The binder covered a mostly helical surface of a Streptomyces anti-sigma factor antagonist, where small hydroxyl-bearing residues lay among nonpolar and charged ones, with loops completing the site. The binder was a nanobody, whose three variable loops are called CDR1, CDR2 and CDR3. All structures and outcomes here were computed rather than measured, and real binding may differ.

Target sequence: MTELPCPPFTVGVEAVQGAVRLRLAGDLDYDTSDLLVERAQECLADGPGPRDLFLDCSGLRLCDSTGVSSLLLIHRGTTSRGVALHLENPPDFLRRMLDITGTARLFVLDGADRRTGQEGTPPAPSG

Starting nanobody: QLQLVESGGGLVQPGGSLRLSCEASGFTVSRNIMYWYRQAPGKQRELVAFIVSERGADYADSVKGRFTISRDNAKNTVYLQMNSLRPEDTAIYYCVTLIVTGGYAELYWGKGTPVTVSS

Backbone model:
């Protein structure tokens, strides 16, 4: 019985028209959370920065409490810079974690890929 | 084996200050989100503040600028410094963490420490 290495957590970066999209894939946990935070901080640093930061969660297989911590930390970073933070395609387990902690209101929760192309005012985050 | 023990609550006059403490055992506060919730009489529990490792914290609008969450990793303890207290801050305050096992997430709650703000 051979255990293959689990696919690492990966973050694909795409910048378009005043927005940045981070495509998440794999396991967001204690060992991988720093990668996501670093990528998000890089996108928010320097120059004019984006107006919107999108985290595409469709490839997210696992998120533990450290993973939720990194999403909340990114939210703090975007809030301090006036950047709207969107969570796209959050899997059910992530939706549940955000709901039971009462933190879902901090994010614009987009349900499907079609939402990323729609113009409109995202819901106001709390806080 | 998880345990959260709050302390530091009490009776205080409006404008006063209290510092709540939450000592954790069975897990490390540095590797978990730590929250403070409160429940006022006749109201639902509400999130007051949370701390994300050493990287940051956030607060409900109603307490922003008056409350500060912090932690001491060496003591495995989280604090809530509450300044400029108001009667509407009267509540039982709970230390809480998020536990994820086998694909299920649930909040683990301390027993709470009561805070009463009255003239």
């Amino acid at each position: 019985m051979t255990e293959l290495p689990c696919p690492p957590f990966t973050v694909g970066v795409e910048a378009v028209q005043g927005a940045v999209r981070l495509r998440l894939a794999g396991d967001l946990d204690y060992d991988t959370s720093d990668l996501l935070v670093e990528r998000a901080q890089e996108c928010l640093a320097d120059g004019p920065g984006p107006r919107d930061l999108f985290l595409d969660c469709s490839g997210l297989r696992l998120c533990d409490s450290t993973g939720v911590s990194s999403l909340l930390l990114i939210h703090r970073g975007t809030t301090s810079r006036g950047v709207a933070l969107h969570l796209e395609n959050p899997p059910d387990f992530l939706r549940r974690m955000l709901d039971i902690t009462g933190t879902a209101r901090l994010f614009v929760l987009d349900g499907a890929d079609r939402r990323t192309g729609q113009e409109g005012t995202p819901p106001a985050p709390s806080g | 084996q998880l345990q959260l023990v709050e302390s530091g609550g009490g009776l205080v006059q409006p404008g006063g200050s209290l510092r709540l403490s939450c000592e954790a055992s069975g897990f490390t506060v540095s590797r978990n989100i730590m929250y403070w919730y409160r429940q006022a009489p006749g109201k639902q529990r509400e999130l007051v503040a949370f701390i994300v490792s050493e990287r940051g914290a956030d607060y409900a609008d109603s307490v922003k600028g008056r409350f500060t969450i912090s932690r001491d990793n060496a003591k495995n303890t989280v604090y809530l410094q509450m300044n400029s207290l108001r009667p509407e801050d009267t509540a039982i305050y709970y230390c809480v963490t998020l536990i994820v096992t086998g694909g299920y997430a649930e909040l683990y709650w301390g027993k709470g420490t009561p805070v009463t703000v009255s003239s």

Numbering is sequential along each chain and follows no antibody scheme. Each design made replacements in the parent, meaning the best nanobody so far.

## Design 1: I33A and A57L

Ile33 in CDR1 lay against target Ser65, Val68 and Ser69, while the backbone of Ala57 in CDR2 hydrogen-bonded to target Arg76. After I33A and A57L, predicted binding was about unchanged, and the parent was kept. Ala33 retained only target Ser65, and Leu57 grazed target Leu73. The replacements may have been neutral or may have offset each other.

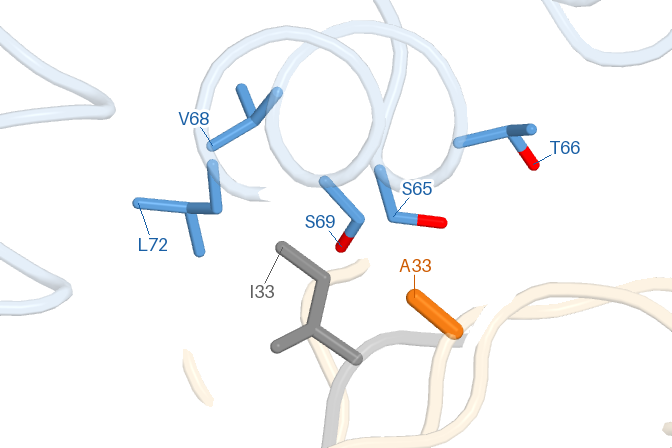
I33A is shown with the old side chain in gray, the new one in orange, and target residues including Ser65, Val68 and Ser69 in blue. These views use one predicted model apiece and draw its polar contacts as dashes; the text counts only contacts that most of the models share.

## Design 2: G56N and D58N

G56N and D58N changed CDR2, where Gly56 brushed target Leu73 and Arg76, and Asp58 brushed target His75 and Arg76. With both in place, modelled binding fell, and neither was kept. No reliable complex emerged. Losing glycine's flexibility or a negative charge near the arginine could have been responsible.

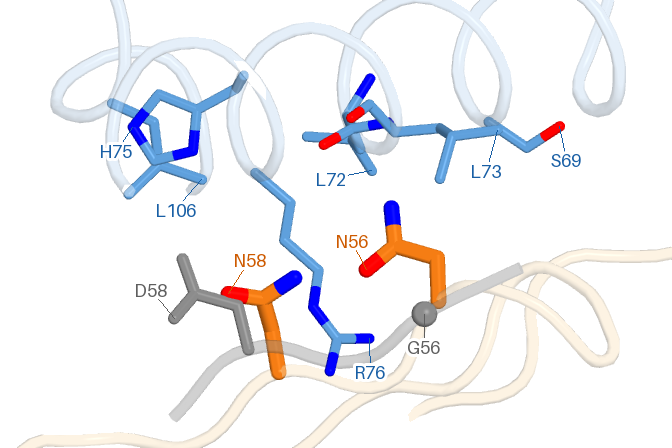
G56N and D58N are shown with target Leu73, His75 and Arg76.

## Design 3: A105N

A105N put an amide in CDR3, where Ala105 rested on target Met97. Expected binding went down, so alanine stayed. The nanobody could not be placed with confidence, but a short, neutral polar group was plausibly a poor partner for methionine.

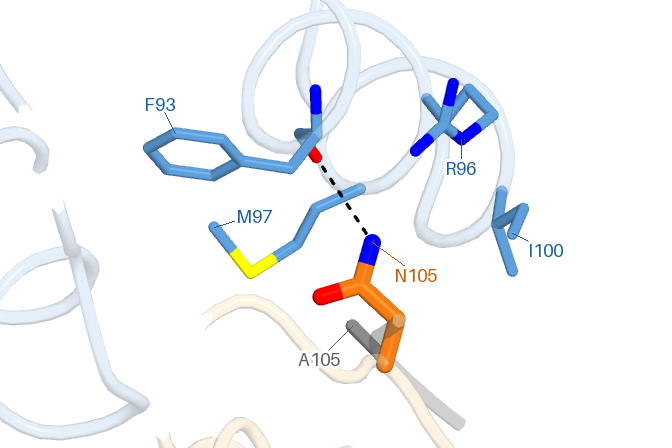
A105N is shown with target Phe93, Arg96, Met97 and Ile100.

## Design 4: R55S and E106D

R55S and E106D shortened peripheral residues: Arg55 in CDR2 skimmed target Val37, Leu73 and Arg76, and Glu106 in CDR3 skimmed target Ile100. Predicted affinity was lower than that of the parent, which was retained. The binding geometry became uncertain, and such faint contacts did not explain the loss.

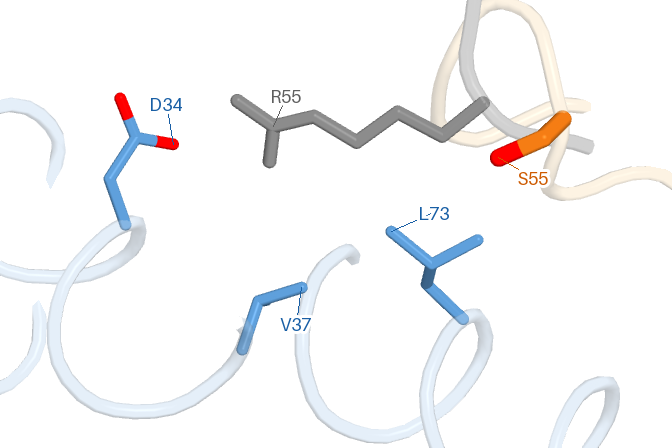
R55S is laid onto the parent's pose, with target Asp34, Val37 and Leu73.

## Design 5: I33A and A105F

I33A trimmed the side chain lying on target Ser65, Val68 and Ser69, while A105F enlarged the one on target Met97. Computed binding improved, and this design became the parent.

The backbone of Ala33 hydrogen-bonded to target Ser69, and Phe105 spread across target Phe93, Arg96, Met97 and Ile100. The ring probably buried surface beyond alanine's reach, although the contributions of the replacements were not separated.

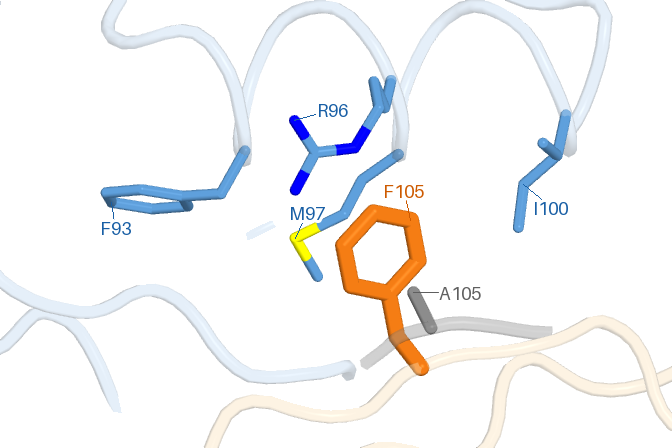
A105F is shown with target Phe93, Arg96, Met97 and Ile100.

## Design 6: R31K and F105E

Arg31 in CDR1 leaned on target Tyr30 and made a backbone hydrogen bond to target Thr66, while Phe105 covered the patch around target Met97. With R31K and F105E in place, predicted binding stayed about level, and the parent stood.

Lys31 scarcely reached arginine's former partners. Glu105 kept contact with target Met97 and formed a salt bridge with target Arg96, so charge pairing may have compensated for lost packing.

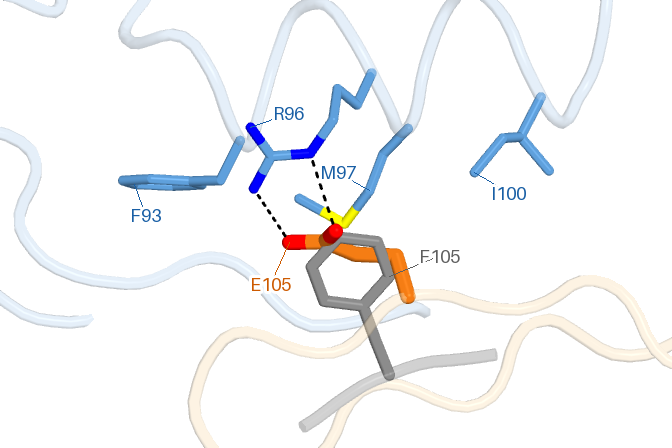
F105E is shown with target Phe93, Arg96, Met97 and Ile100.

## Design 7: L98W

L98W enlarged a CDR3 leucine that sat among target Ser65, Val68, Met97, Ile100 and Thr101. Modelled binding went down sharply, and leucine was kept. No dependable pose was found, suggesting that the rigid indole was too bulky for this enclosed spot.

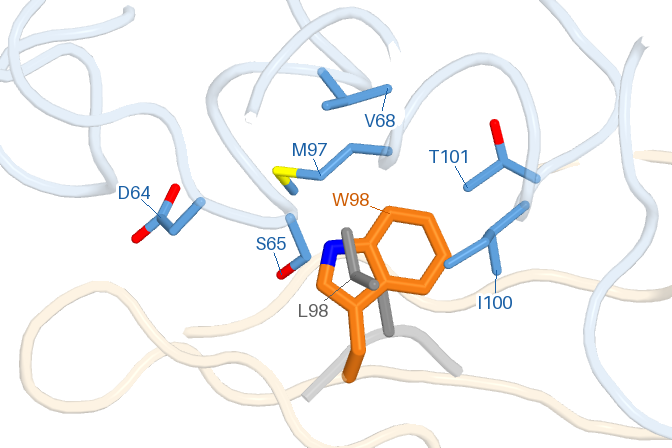
L98W is shown with target Ser65, Val68, Met97, Ile100 and Thr101.

## Design 8: V52N and R55E

V52N and R55E altered CDR2, where Val52 contacted target Ser69, Leu72 and Leu73, and Arg55 just reached target Asp34 and Arg76. Expected affinity roughly matched the parent's, and neither replacement was carried forward.

In a shifted pose, Asn52 met target Thr66 and hydrogen-bonded to target Ser69, while Glu55 had no lasting partner. Binder Tyr35 gained a hydrogen bond to the target's Ser65 backbone, and binder Leu98 left target Ile100. New polar bonds perhaps balanced lost nonpolar contact.

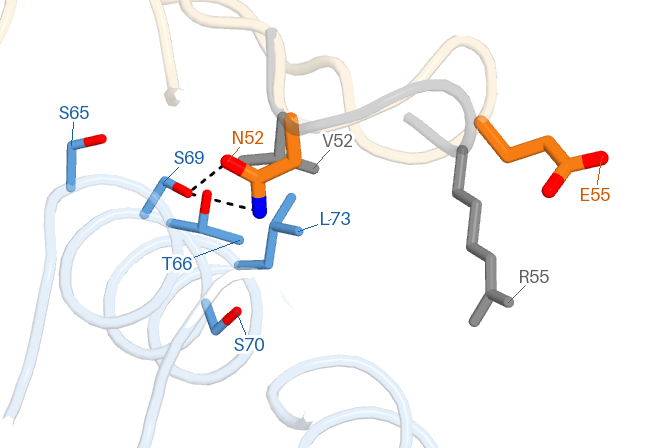
V52N and R55E are shown with the old binder laid onto the new pose, beside target Thr66, Ser69 and Leu73.

## Design 9: L107T

Leu107 in CDR3 lay against target Ile100 and Thr101. After L107T, predicted binding was greatly reduced, so leucine remained. No trustworthy complex resulted, but threonine was probably too short to cover this surface.

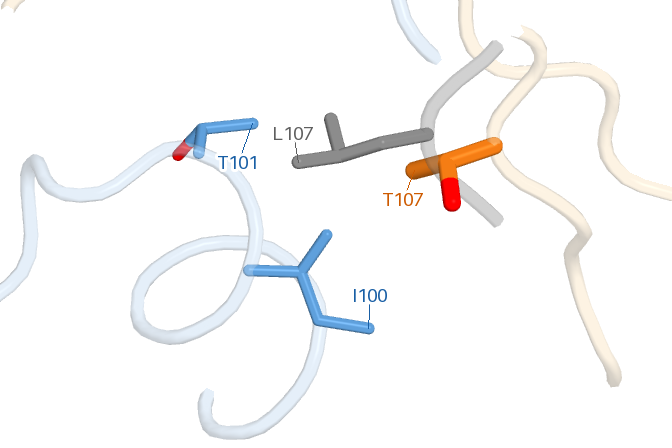
L107T is shown with target Ile100 and Thr101.

## Design 10: Y35W and L107H

Tyr35 in CDR1 touched target Thr101, and binder Leu107 touched target Ile100 and Thr101. With Y35W and L107H in place, computed binding stayed about level, leaving the parent unchanged.

Trp35 reached target Ser65, Val68 and Thr101. His107 held target Ile100, while binder Leu98 lost it. Histidine may have supplied reach that threonine lacked, or tryptophan may have masked a cost.

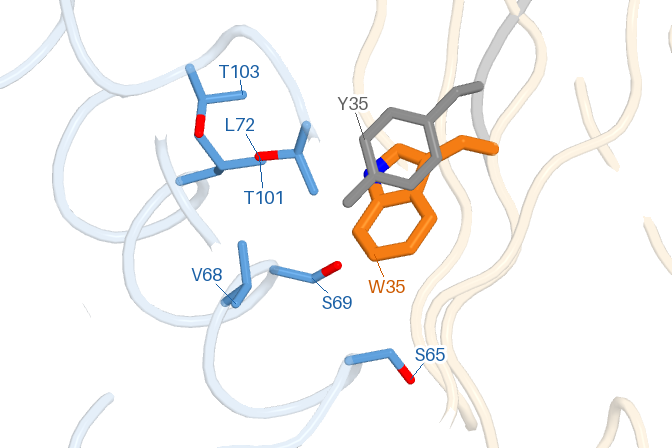
Y35W is shown with target Ser65, Val68 and Thr101.

## Design 11: V29F and G56L

V29F replaced a CDR1 valine with no persistent target contact, and G56L a CDR2 glycine that grazed target Arg76. Predicted binding went up, and both entered the parent.

Phe29 still had no steady partner, whereas Leu56 settled on target Leu73. The pose moved: binder Tyr35 hydrogen-bonded to the target's Ser65 backbone, and framework Tyr37 met target Thr101. Binder Val52 traded target Ser69 and Leu73 for Thr66, and binder Leu98 lost target Ile100. The leucine pairing was a plausible benefit, though Phe29 could have acted indirectly.

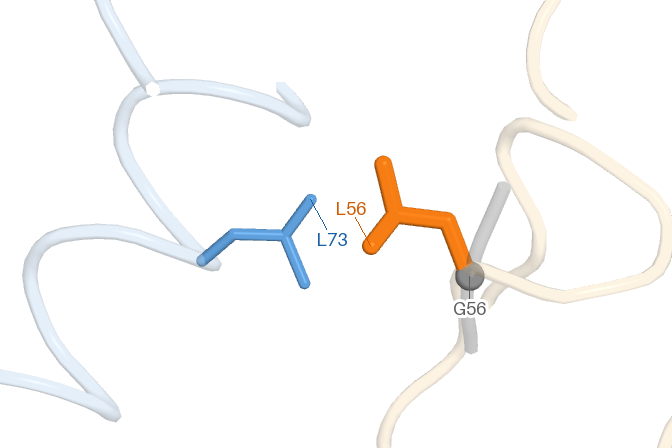
G56L is shown beside target Leu73, with the old binder laid onto the new pose.

## Design 12: A33S and F105A

A33S added a hydroxyl to a residue that touched target Ser65 and bonded to it through the backbone. F105A removed the ring covering target Phe93, Arg96, Met97 and Ile100. Modelled affinity dropped below the parent's, and both were discarded.

Ser33 added hydrogen bonds to target Ser69 and the Ser65 backbone, but Ala105 reached only target Met97. The added bonds apparently could not make up for the ring.

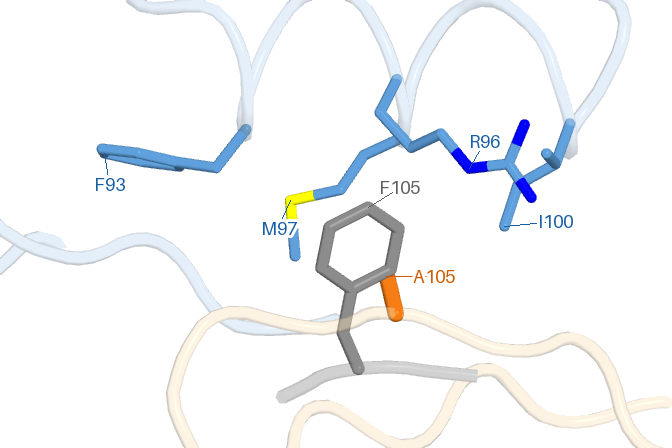
F105A is shown with target Phe93, Arg96, Met97 and Ile100.

## Design 13: A57L

Ala57 in CDR2 now only brushed target Leu73. After A57L alone, predicted binding was greatly improved, giving a new parent.

Leu57 itself still only brushed that residue, but binder Leu56 gained contact with target Ser69. These contacts hardly explained so large an effect, though leucine may have helped seat the loop. The same replacement had brought no net gain in design 1, so its value seemed to depend on context.

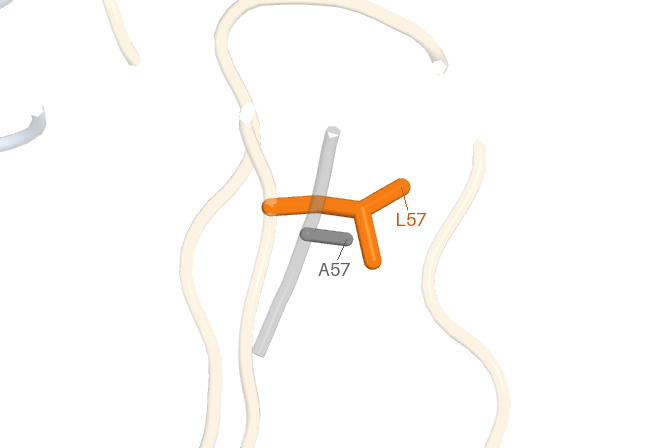
A57L is shown with no target residue near enough to be drawn.

## Design 14: A33T and F105A

Binder Ala33 still held target Ser65, and binder Phe105 covered the patch around target Met97. With A33T and F105A in place, expected binding fell steeply, and the parent was kept.

Thr33 bonded as serine had, and Ala105 again touched only target Met97. Binder Tyr35 also lost its hydrogen bonds to target Ser69 and the Ser65 backbone. Branched threonine may have crowded the tyrosine, compounding the loss of the ring.

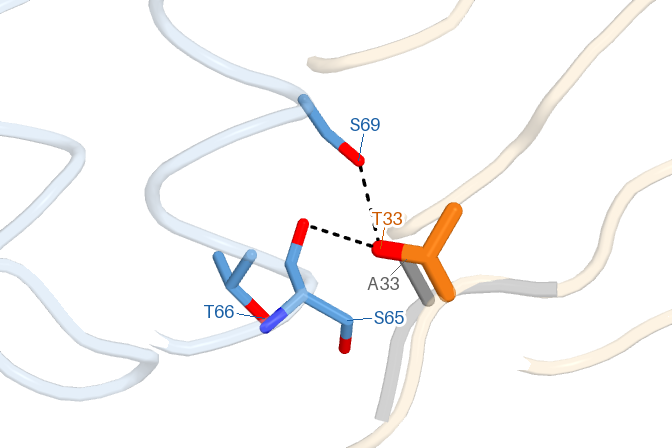
A33T is shown with target Ser65, Thr66 and Ser69.

## Design 15: A33I and L56S

A33I restored isoleucine against target Ser65, while L56S shortened the leucine lying across target Ser69, Ser70 and Leu73. Computed binding went far down, and neither was retained.

Ile33 reached target Ser65, Val68 and Ser69, while Ser56 kept only target Leu73. The pose shifted, bringing binder Val52, Leu57 and Leu98 to target Ser69, Arg76 and Val68, respectively. However, binder Arg31 lost its salt bridge with target Asp31, and binder Asn32 and Tyr35 lost hydrogen bonds to target Ser65. Either replacement could have displaced CDR1.

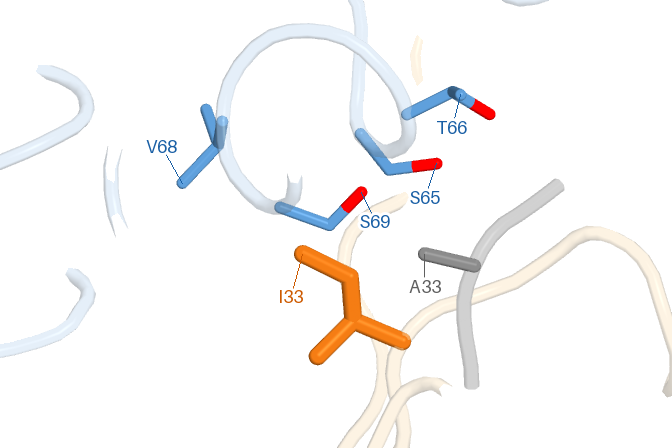
A33I is shown with target Ser65, Thr66, Val68 and Ser69.

## Design 16: R31N

R31N replaced the CDR1 arginine that rested on target Tyr30 and paired with target Asp31. Predicted affinity was far below the parent's, so arginine stayed.

Asn31 kept the tyrosine contact, but the salt bridge vanished and the pose moved. Length and positive charge probably mattered here. Lysine, tolerated in design 6, had preserved the charge and much of the length.

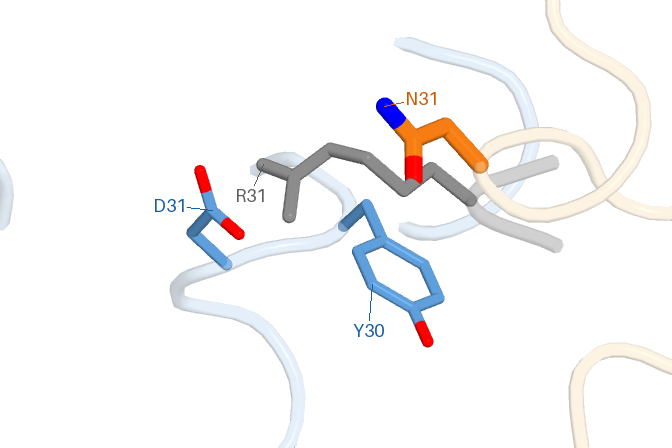
R31N is shown with target Tyr30 and Asp31.

## What the predictions favored

Design 13 was the best overall. It carried V29F, I33A, G56L, A57L and A105F, had a confidently modelled interface, and was predicted to bind far better than the starting nanobody.

Final sequence: QLQLVESGGGLVQPGGSLRLSCEASGFTFSRNAMYWYRQAPGKQRELVAFIVSERLLDYADSVKGRFTISRDNAKNTVYLQMNSLRPEDTAIYYCVTLIVTGGYFELYWGKGTPVTVSS

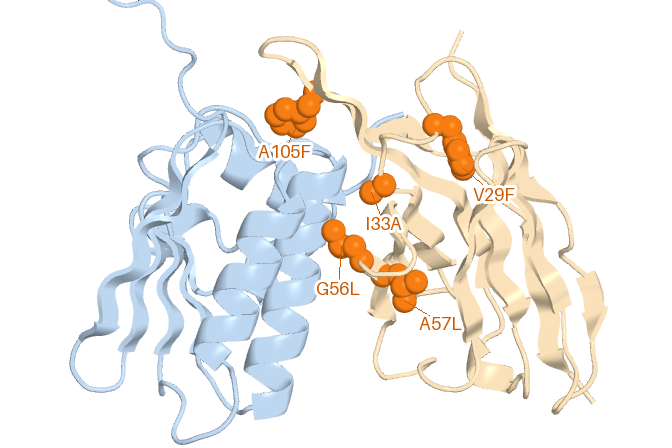
The whole final complex is shown with the target in pale blue, the binder in pale orange, and side chains that differ from the start as orange spheres.

In CDR1, the predictions favored a close polar fit: long, positive Arg31 against target Tyr30 and Asp31, with Asn32 and Tyr35 hydrogen-bonding around target Ser65 and Ser69. Small Ala33 suited this arrangement, although it was never tested alone.

In CDR2, they favored leucines at 56 and 57, with binder Phe50 and Leu56 covering the target helix from Ser69 to Leu73. Binder Asp58 and framework Asp61 supplied negative partners for target Arg76.

In CDR3, they favored nonpolar side chains of suitable size around target Met97 and Ile100: leucine at 98 and 107, and an aromatic ring at 105. Glu105 and His107 were tolerated, each alongside another replacement.

The clearest things to avoid were tryptophan at binder position 98, threonine at 107, and asparagine at 31 or 105. Designs that enlarged Ala33 while shrinking Leu56 or Phe105 were also predicted to bind less well, even when the new residue added hydrogen bonds.